Researcher: The target is the Crp-type helix-turn-helix domain of the global nitrogen regulator from Nostoc sp.

Target sequence: RDMGSRLVSFLLILCRDFGVPCADGITIDLKLSHQAIAEAIGSTRVTVTRLLGDLREKKMISIHKKKITVHKPV

The starting design, an 88-residue minibinder: MSEVERLISKYFNKELEAVKEAKNPEEAKEKVNEIAKEQPKELKGPPGVPDSAGLILRMLKVLVGAAKDKKMIYKVVEKLKERLIGAL

Folding the sequences together gives this model.
């Protein structure tokens, strides 16, 4: 089980419990720093920054004012 | 009902009541954190607390800190309680 899988699972849990539907997907209604995410999944801030960057590059998420929007898969 | 489930309910119900009685979000966060510090003794005692429970407990501190108001703090505590019990 890798850290990328932990991050995706974490984001999906947050969408289910704290998500707000929008045109692009589901916005998690919590302002989460990369450090906070790292603490929650047992990782480092640097690793979380890289993994979030990968997900943004793949258009799987967007981040605006620390709120993450998870997009519908295509 | 298992002993672990009973302890989880007792601990999290204390947090939910503390959030209801708090005057503002900052007081609610403070009280939840105080109860969380006491909780490690009761939940750490028995061997066999599930690994997913450890993850959910780490989430408590982080998500309570990220919440903007008492309503969201209450929801965080409530949802994590539900997930922790469901992970047993």
């Amino acid at each position: 089980r890798d850290m990328g899988s932990r991050l995706v699972s974490f984001l999906l849990i947050l969408c289910r419990d704290f998500g707000v539907p929008c045109a692009d997907g589901i916005t998690i209604d919590l302002k989460l720093s990369h450090q906070a995410i790292a603490e929650a999944i047992g990782s480092t801030r640097v690793t979380v920054t890289r993994l979030l960057g990968d997900l943004r590059e793949k258009k799987m998420i967007s981040i605006h004012k620390k709120k993450i929007t998870v997009h519908k898969p295509v | 009902m298992s002993e672990v489930e009973r302890l989880i309910s007792k601990y999290f119900n204390k947090e939910l009541e503390a959030v209801k009685e708090a005057k503002n979000p900052e007081e609610a966060k403070e009280k939840v954190n105080e109860i969380a510090k006491e909780q490690p003794k009761e939940l750490k005692g028995p061997p066999g607390v599930p690994d997913s429970a450890g993850l959910i407990l780490r989430m408590l501190k982080v998500l309570v800190g990220a919440a903007k108001d008492k309503k969201m703090i209450y929801k965080v505590v409530e949802k994590l309680k539900e997930r922790l019990i469901g992970a047993l």

How does it sit?

Modeller: All structures and binding effects here are computed, not measured. The binder uses its third and fourth helices. On helix 3, Met59 lies against the target's Phe10, Val62 against its Ala36, Glu39 and Ala40, and Leu63 against its Leu14 and Phe18. On helix 4, Met72, Lys75, Val76 and Lys79 gather around that same Phe18, while Arg83 forms a salt bridge with target Asp17.

Researcher: The first round swaps binder Val62 to Arg. What happens?

Modeller: Predicted affinity is about unchanged. The arginine keeps target Ala36 and forms a salt bridge with Glu39, but gives up Ala40, and binder Leu63 leaves target Leu14 and Phe18. The new charge pair may only offset the lost packing. A swap is carried forward only when the prediction improves, so the start remains the parent sequence.

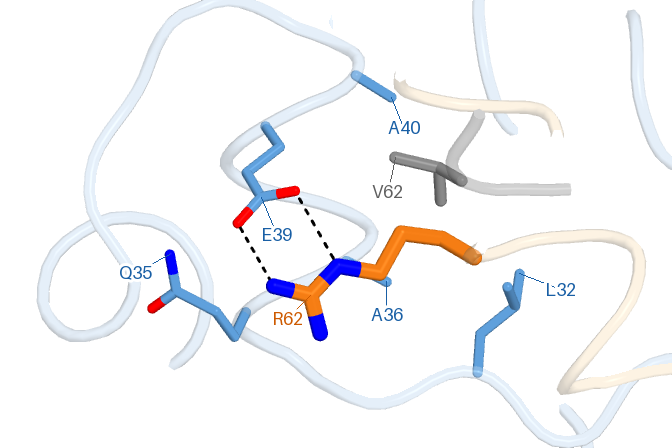
Binder Val62 to Arg, with the old side chain gray, the new one orange, and target residues including Ala36, Glu39 and Ala40 blue. Throughout, dashed lines are the polar contacts of just the one model drawn; some don't hold up in repeat predictions, and the text doesn't count them.

Researcher: What about Leu55 to Phe, Met72 to Trp and Lys79 to Glu together in the binder?

Modeller: Predicted affinity decreases sharply, and the binder cannot be placed reliably. Tryptophan might crowd target Phe18 and Leu30, where the methionine rests, and glutamate might repel target Asp17, which the lysine touches. No single swap can be blamed.

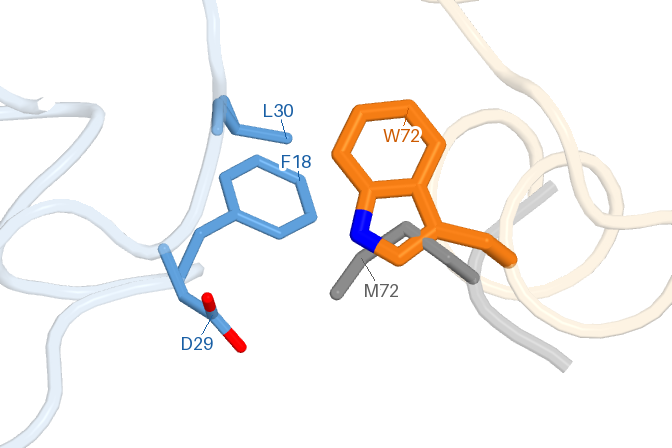
Binder Met72 to Trp, with target Phe18, Asp29 and Leu30.

Researcher: And binder Ala36 to Leu, Lys44 to Glu and Leu55 to Phe?

Modeller: Predicted affinity holds roughly level. Positions 36 and 44, on helix 2, make no lasting target contact before or after. Leu55 only grazes target Ala40 and Ile41, whereas phenylalanine settles against Ala40. Binder Ala66 gains target Lys31, but binder Met59 and Val62 lose packing, so the effects may cancel.

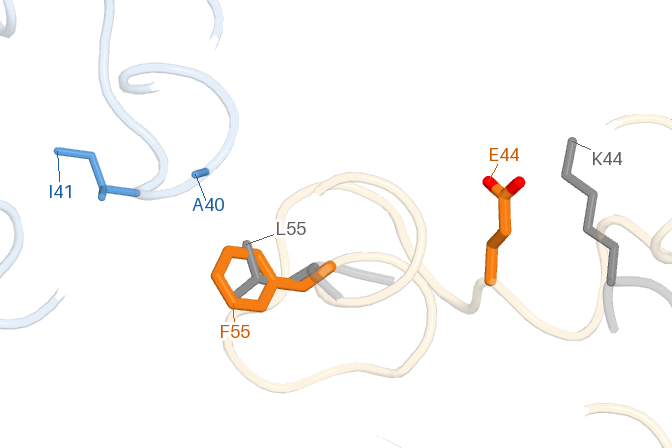
Binder Leu55 to Phe and Lys44 to Glu, with the old binder overlaid on the new pose, and target Ala40 and Ile41.

Researcher: How does binder Val76 to Met fare?

Modeller: It decreases predicted affinity. Valine sits against target Phe18, and with methionine no dependable arrangement emerges. That spot on helix 4 may have room only for a compact side chain.

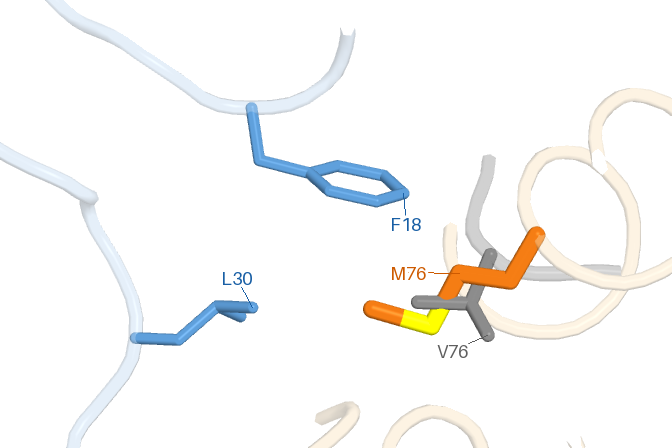
Binder Val76 to Met, with target Phe18 and Leu30.

Researcher: Next door in the binder, Lys75 to Met?

Modeller: Predicted affinity decreases. Methionine still touches target Phe18 but cannot donate the lysine's hydrogen bond to the backbone of target Asp17. Binder Met72 also loses target Leu30. New contacts from helix 3 apparently fail to compensate.

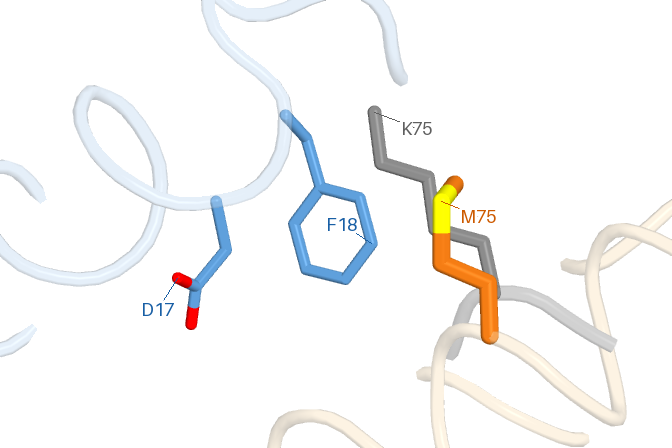
Binder Lys75 to Met, beside target Asp17 and Phe18.

Researcher: The next round combines binder Ser52 to Glu, Ile56 to Val and Met72 to Lys.

Modeller: Together they decrease predicted affinity. Positions 52 and 56 stay out of steady contact. Lys72 keeps target Phe18 and Leu30 and adds a salt bridge and backbone hydrogen bond with Asp29. However, binder Leu63 loses target Phe18, and binder Arg83 loses target Ile13. Lost nonpolar packing may outweigh the polar gains, though the swaps cannot be separated.

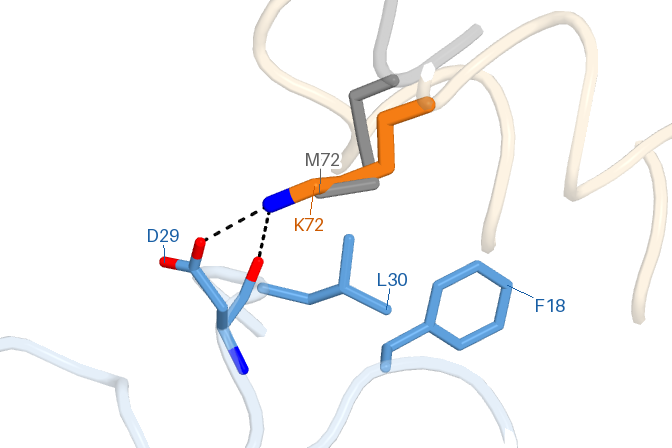
Binder Met72 to Lys, with target Phe18, Asp29 and Leu30.

Researcher: What does binder Met72 to Phe do alone?

Modeller: It leaves predicted affinity about where it is. The ring covers target Phe18 and Leu30, as methionine does. Binder Asp51 gains salt bridges to target Arg1 and Arg6, while binder Lys75 lets go of target Asp17 and Phe18, which looks like an even trade.

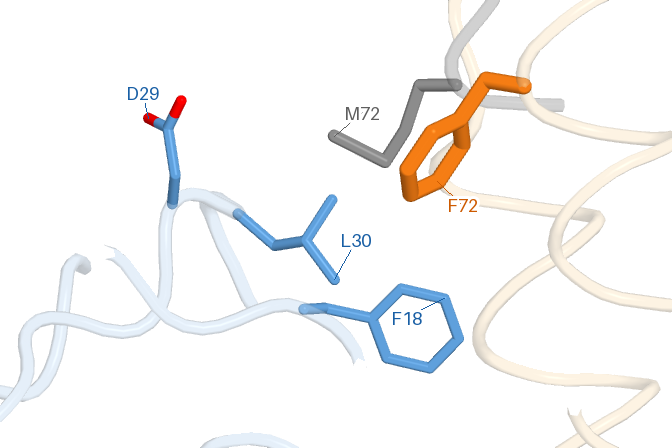
Binder Met72 to Phe, with target Phe18, Asp29 and Leu30.

Researcher: And binder Leu55 to Met?

Modeller: Predicted affinity increases. Where leucine merely brushes target Ala40 and Ile41, methionine rests against target Phe10. Its flexible, unbranched chain probably reaches the aromatic ring more easily in this setting. This design becomes the parent sequence.

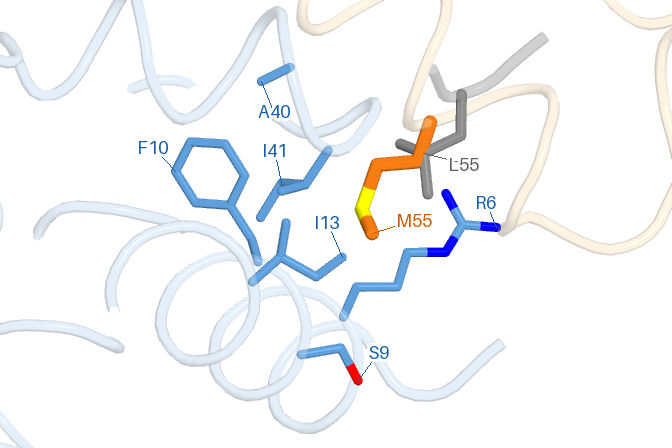
Binder Leu55 to Met, among target residues including Phe10, Ala40 and Ile41.

Researcher: Then come binder Glu42 to Ile, Met72 to Phe and Gly86 to Glu.

Modeller: The combination increases predicted affinity. Glu86, near the end of helix 4, forms a salt bridge with target Arg16, where glycine offers no side chain. In this parent Met72 touches target Asp29 and Leu30, while Phe72 takes Phe18 and Leu30. Position 42 has no steady target contact either way. Binder Met55 also gains target Ser9 and Ile41. The salt bridge is a plausible contributor, but the credit belongs to the group, and all three swaps enter the parent sequence.

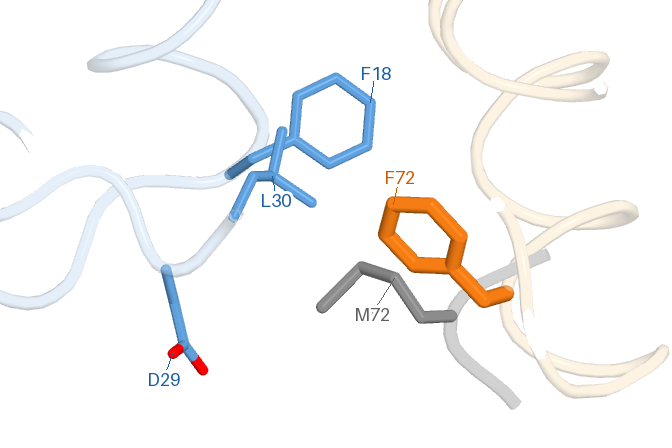
Binder Met72 to Phe, beside target Phe18, Asp29 and Leu30.

Researcher: What follows from binder Arg83 to Tyr?

Modeller: A decrease in predicted affinity. Arginine pairs with target Asp17, despite lying near the positive Arg16. Tyrosine hydrogen-bonds to Asp17 and the backbone of target Ile13, and binder Lys79 takes up a salt bridge with Asp17. Yet binder Val62 loses target Ala36 and Ala40, and binder Leu63 loses target Leu14, so fitting the ring may loosen helix 3.

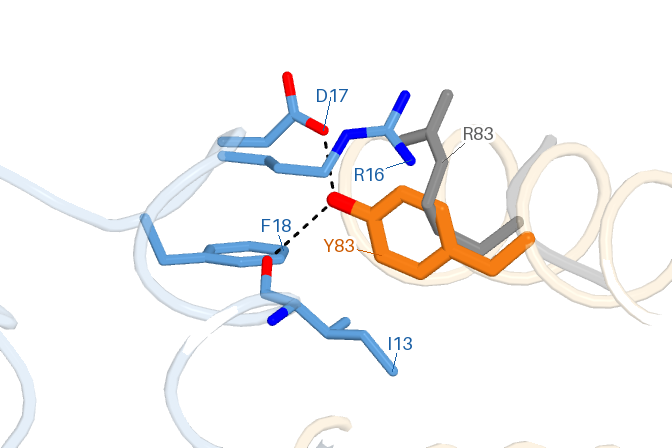
Binder Arg83 to Tyr, with target Ile13, Arg16, Asp17 and Phe18.

Researcher: And binder Arg58 to Phe?

Modeller: Predicted affinity decreases steeply, with no trustworthy placement of the binder. Although Arg58 is near the like-charged target Arg6, it leans on target Ala40 and hydrogen-bonds to its backbone. Phenylalanine cannot make that bond, which may be an important anchor.

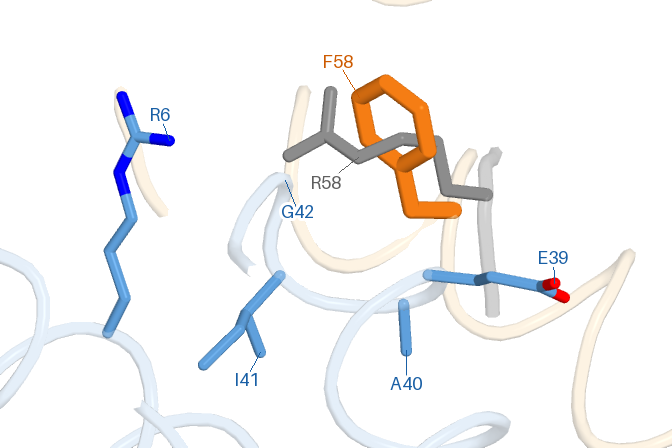
Binder Arg58 to Phe, with target residues including Arg6, Glu39 and Ala40.

Researcher: How about binder Met55 to Tyr, Lys79 to Tyr and Arg83 to Phe?

Modeller: There is a large decrease in predicted affinity, and the new contacts are too uncertain to read. In the parent, Met55 fits against target Ser9, Phe10 and Ile41, while binder Lys79 and Arg83 meet target Asp17. The rings add bulk and remove positive charge near that aspartate, and either could matter.

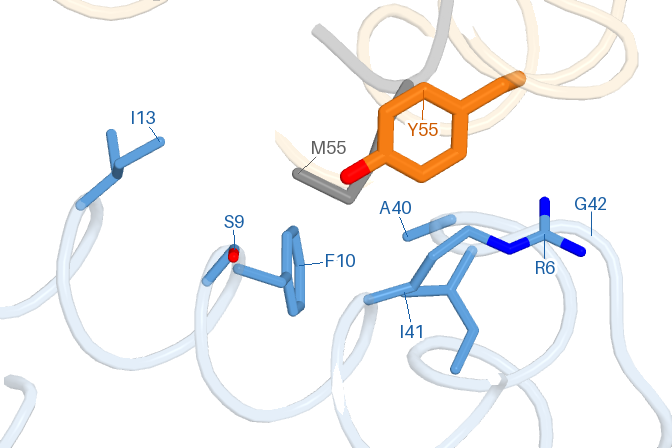
Binder Met55 to Tyr, among target residues including Ser9, Phe10 and Ile41.

Researcher: What about binder Asp51 to Ser?

Modeller: Predicted affinity barely moves. The aspartate's salt bridge with target Arg6 disappears, and serine makes no lasting contact in its place. That pair seems to contribute little, perhaps because water competes for both charges. The parent keeps Asp51.

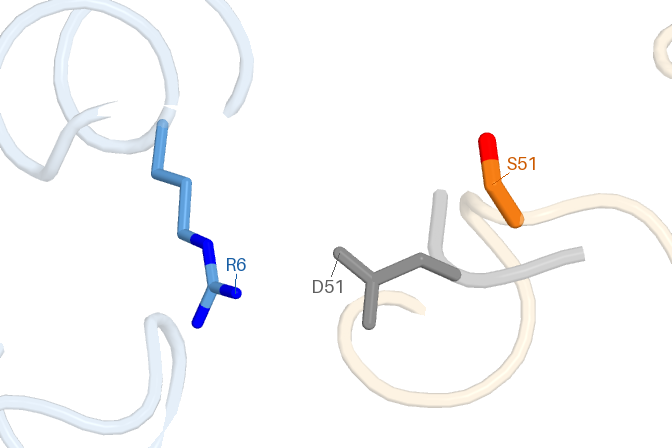
Binder Asp51 to Ser, with target Arg6.

Researcher: And Ile8 to Met, on the binder's first helix?

Modeller: This swap increases predicted affinity. Neither residue has a steady contact with the target, so the contacts do not explain the gain. Met8 joins the parent sequence.

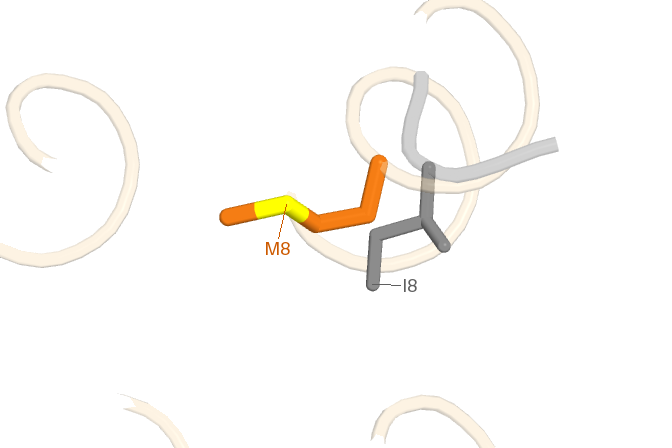
Binder Ile8 to Met, with no target residue near enough to draw.

Researcher: The next round swaps binder Ser52 to Asp.

Modeller: Predicted affinity decreases. Serine has no steady partner on the target, whereas aspartate forms a salt bridge with target Arg1, which binder Asp51 now touches too. These gains do not explain the result. One possibility is that adjacent negative charges unsettle this part of helix 3.

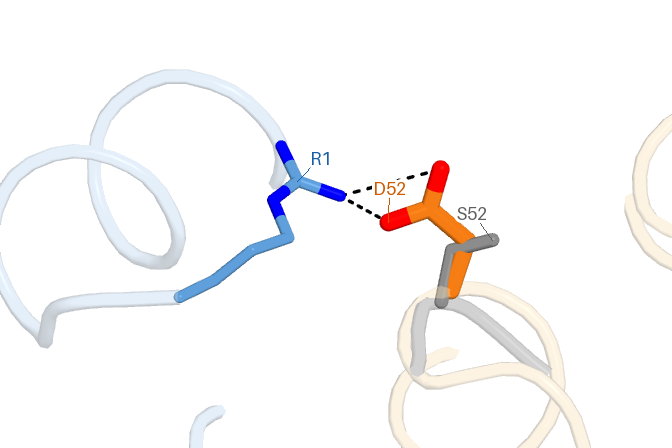
Binder Ser52 to Asp, with target Arg1.

Researcher: What happens with binder Met55 to Phe?

Modeller: Predicted affinity decreases greatly. Methionine touches target Arg6, Ser9, Phe10 and Ile41, and the ring trades Arg6 and Ser9 for Ile13 and Ala40. Binder Asp51 loses its salt bridge, binder Arg83 stops resting on target Arg16, and binder Ala66 and Lys68 meet target Leu30 and Asp29. Such scattered changes suggest that the rigid ring shifts the binder. Phe55 is tolerated in one earlier combination, so its cost probably depends on the surrounding sequence.

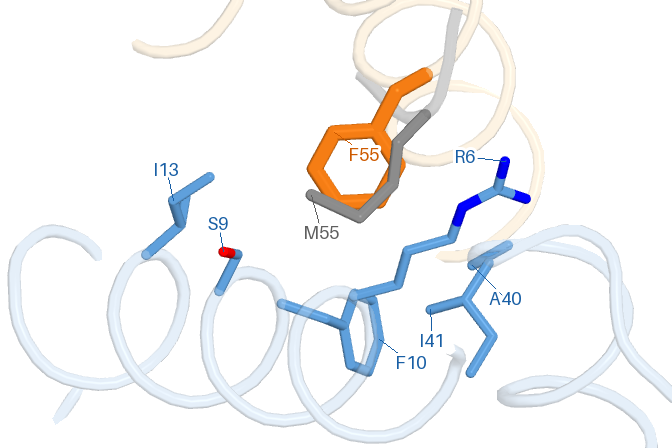
Binder Met55 to Phe, among target residues including Phe10, Ile13, Ala40 and Ile41.

Researcher: And binder Phe72 to Leu?

Modeller: That decreases predicted affinity. Leucine still reaches target Phe18 and Leu30, but binder Leu63 loses Phe18, binder Met55 loses target Ile41, and binder Asp51 parts from target Arg6. The shorter, branched side chain may support the surrounding packing less well.

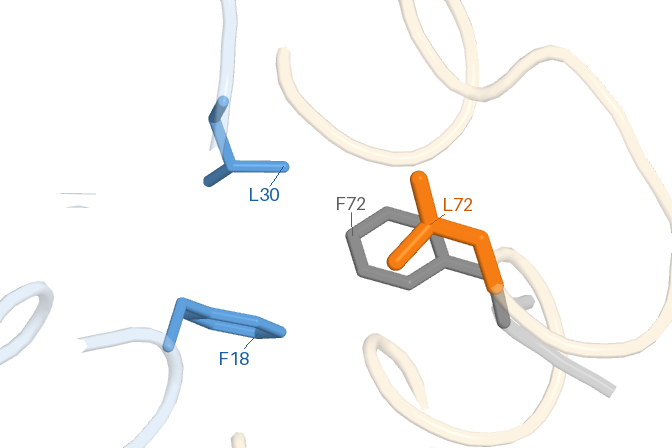
Binder Phe72 to Leu, with target Phe18 and Leu30.

Researcher: How does binder Met55 to Leu compare?

Modeller: Predicted affinity is much the same, and Met55 stays. Leucine misses target Arg6 but now reaches Ser9, Phe10 and Ile41, a fuller fit than it has in the starting design. Methionine's earlier advantage seems to fade once leucine can also meet Phe10.

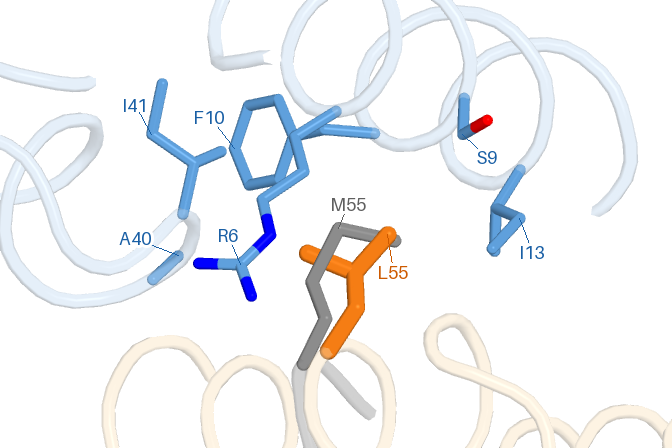
Binder Met55 to Leu, among target residues including Ser9, Phe10 and Ile41.

Researcher: What about the binder's own Arg6 to Lys, with Lys41 to Tyr and Ala87 to Leu?

Modeller: Predicted affinity decreases. These positions, on helices 1, 2 and 4, have no lasting target contact before or after, so the interface offers no explanation.

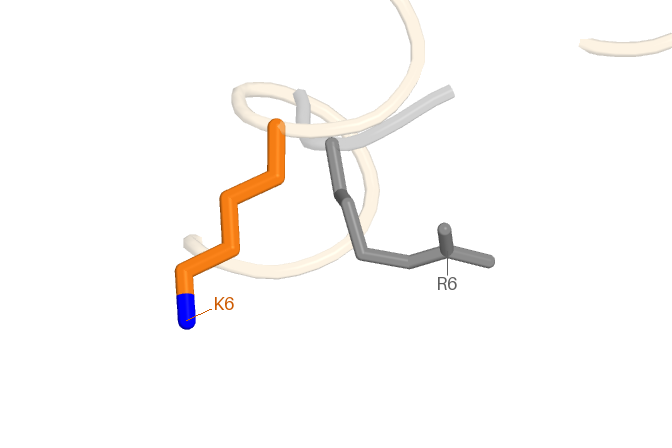
Binder Arg6 to Lys, with no target residue near enough to draw.

Researcher: Which design is best overall?

Modeller: The parent sequence carrying Ile8 to Met, Glu42 to Ile, Leu55 to Met, Met72 to Phe and Gly86 to Glu. Its predicted affinity is far above that of the start, and its interface is modelled with confidence.

Final sequence: MSEVERLMSKYFNKELEAVKEAKNPEEAKEKVNEIAKEQPKILKGPPGVPDSAGMILRMLKVLVGAAKDKKFIYKVVEKLKERLIEAL

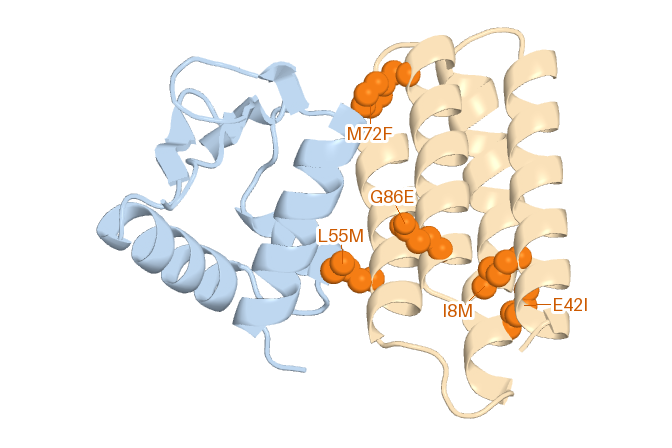
The whole final complex, with the target pale blue, the binder pale orange, and side chains that differ from the start as orange spheres.

Researcher: So what does this target want from a binder?

Modeller: The predictions favor well-fitted nonpolar side chains around the target's Phe10 and Phe18. On binder helix 3, that means methionine at 55, or leucine where it can reach Phe10, together with Met59, Val62 and Leu63. On helix 4, it means a compact Val76 and a large nonpolar residue at 72, where phenylalanine matches methionine in the starting design and outdoes leucine later.

Around that core, they favor binder Arg58 and Lys75 donating hydrogen bonds to the target backbone, and binder Arg83 and Glu86 pairing with target Asp17 and Arg16, though the benefit of Glu86 is never isolated. Binder Met8 is favored too, for reasons the contacts do not reveal.

They disfavor aromatic rings at binder positions 58 and 83, and at 55 in the later designs, as well as methionine at 75 or 76 and aspartate at 52. An added salt bridge does not by itself ensure an increase in predicted affinity, particularly when nonpolar packing is lost along the way.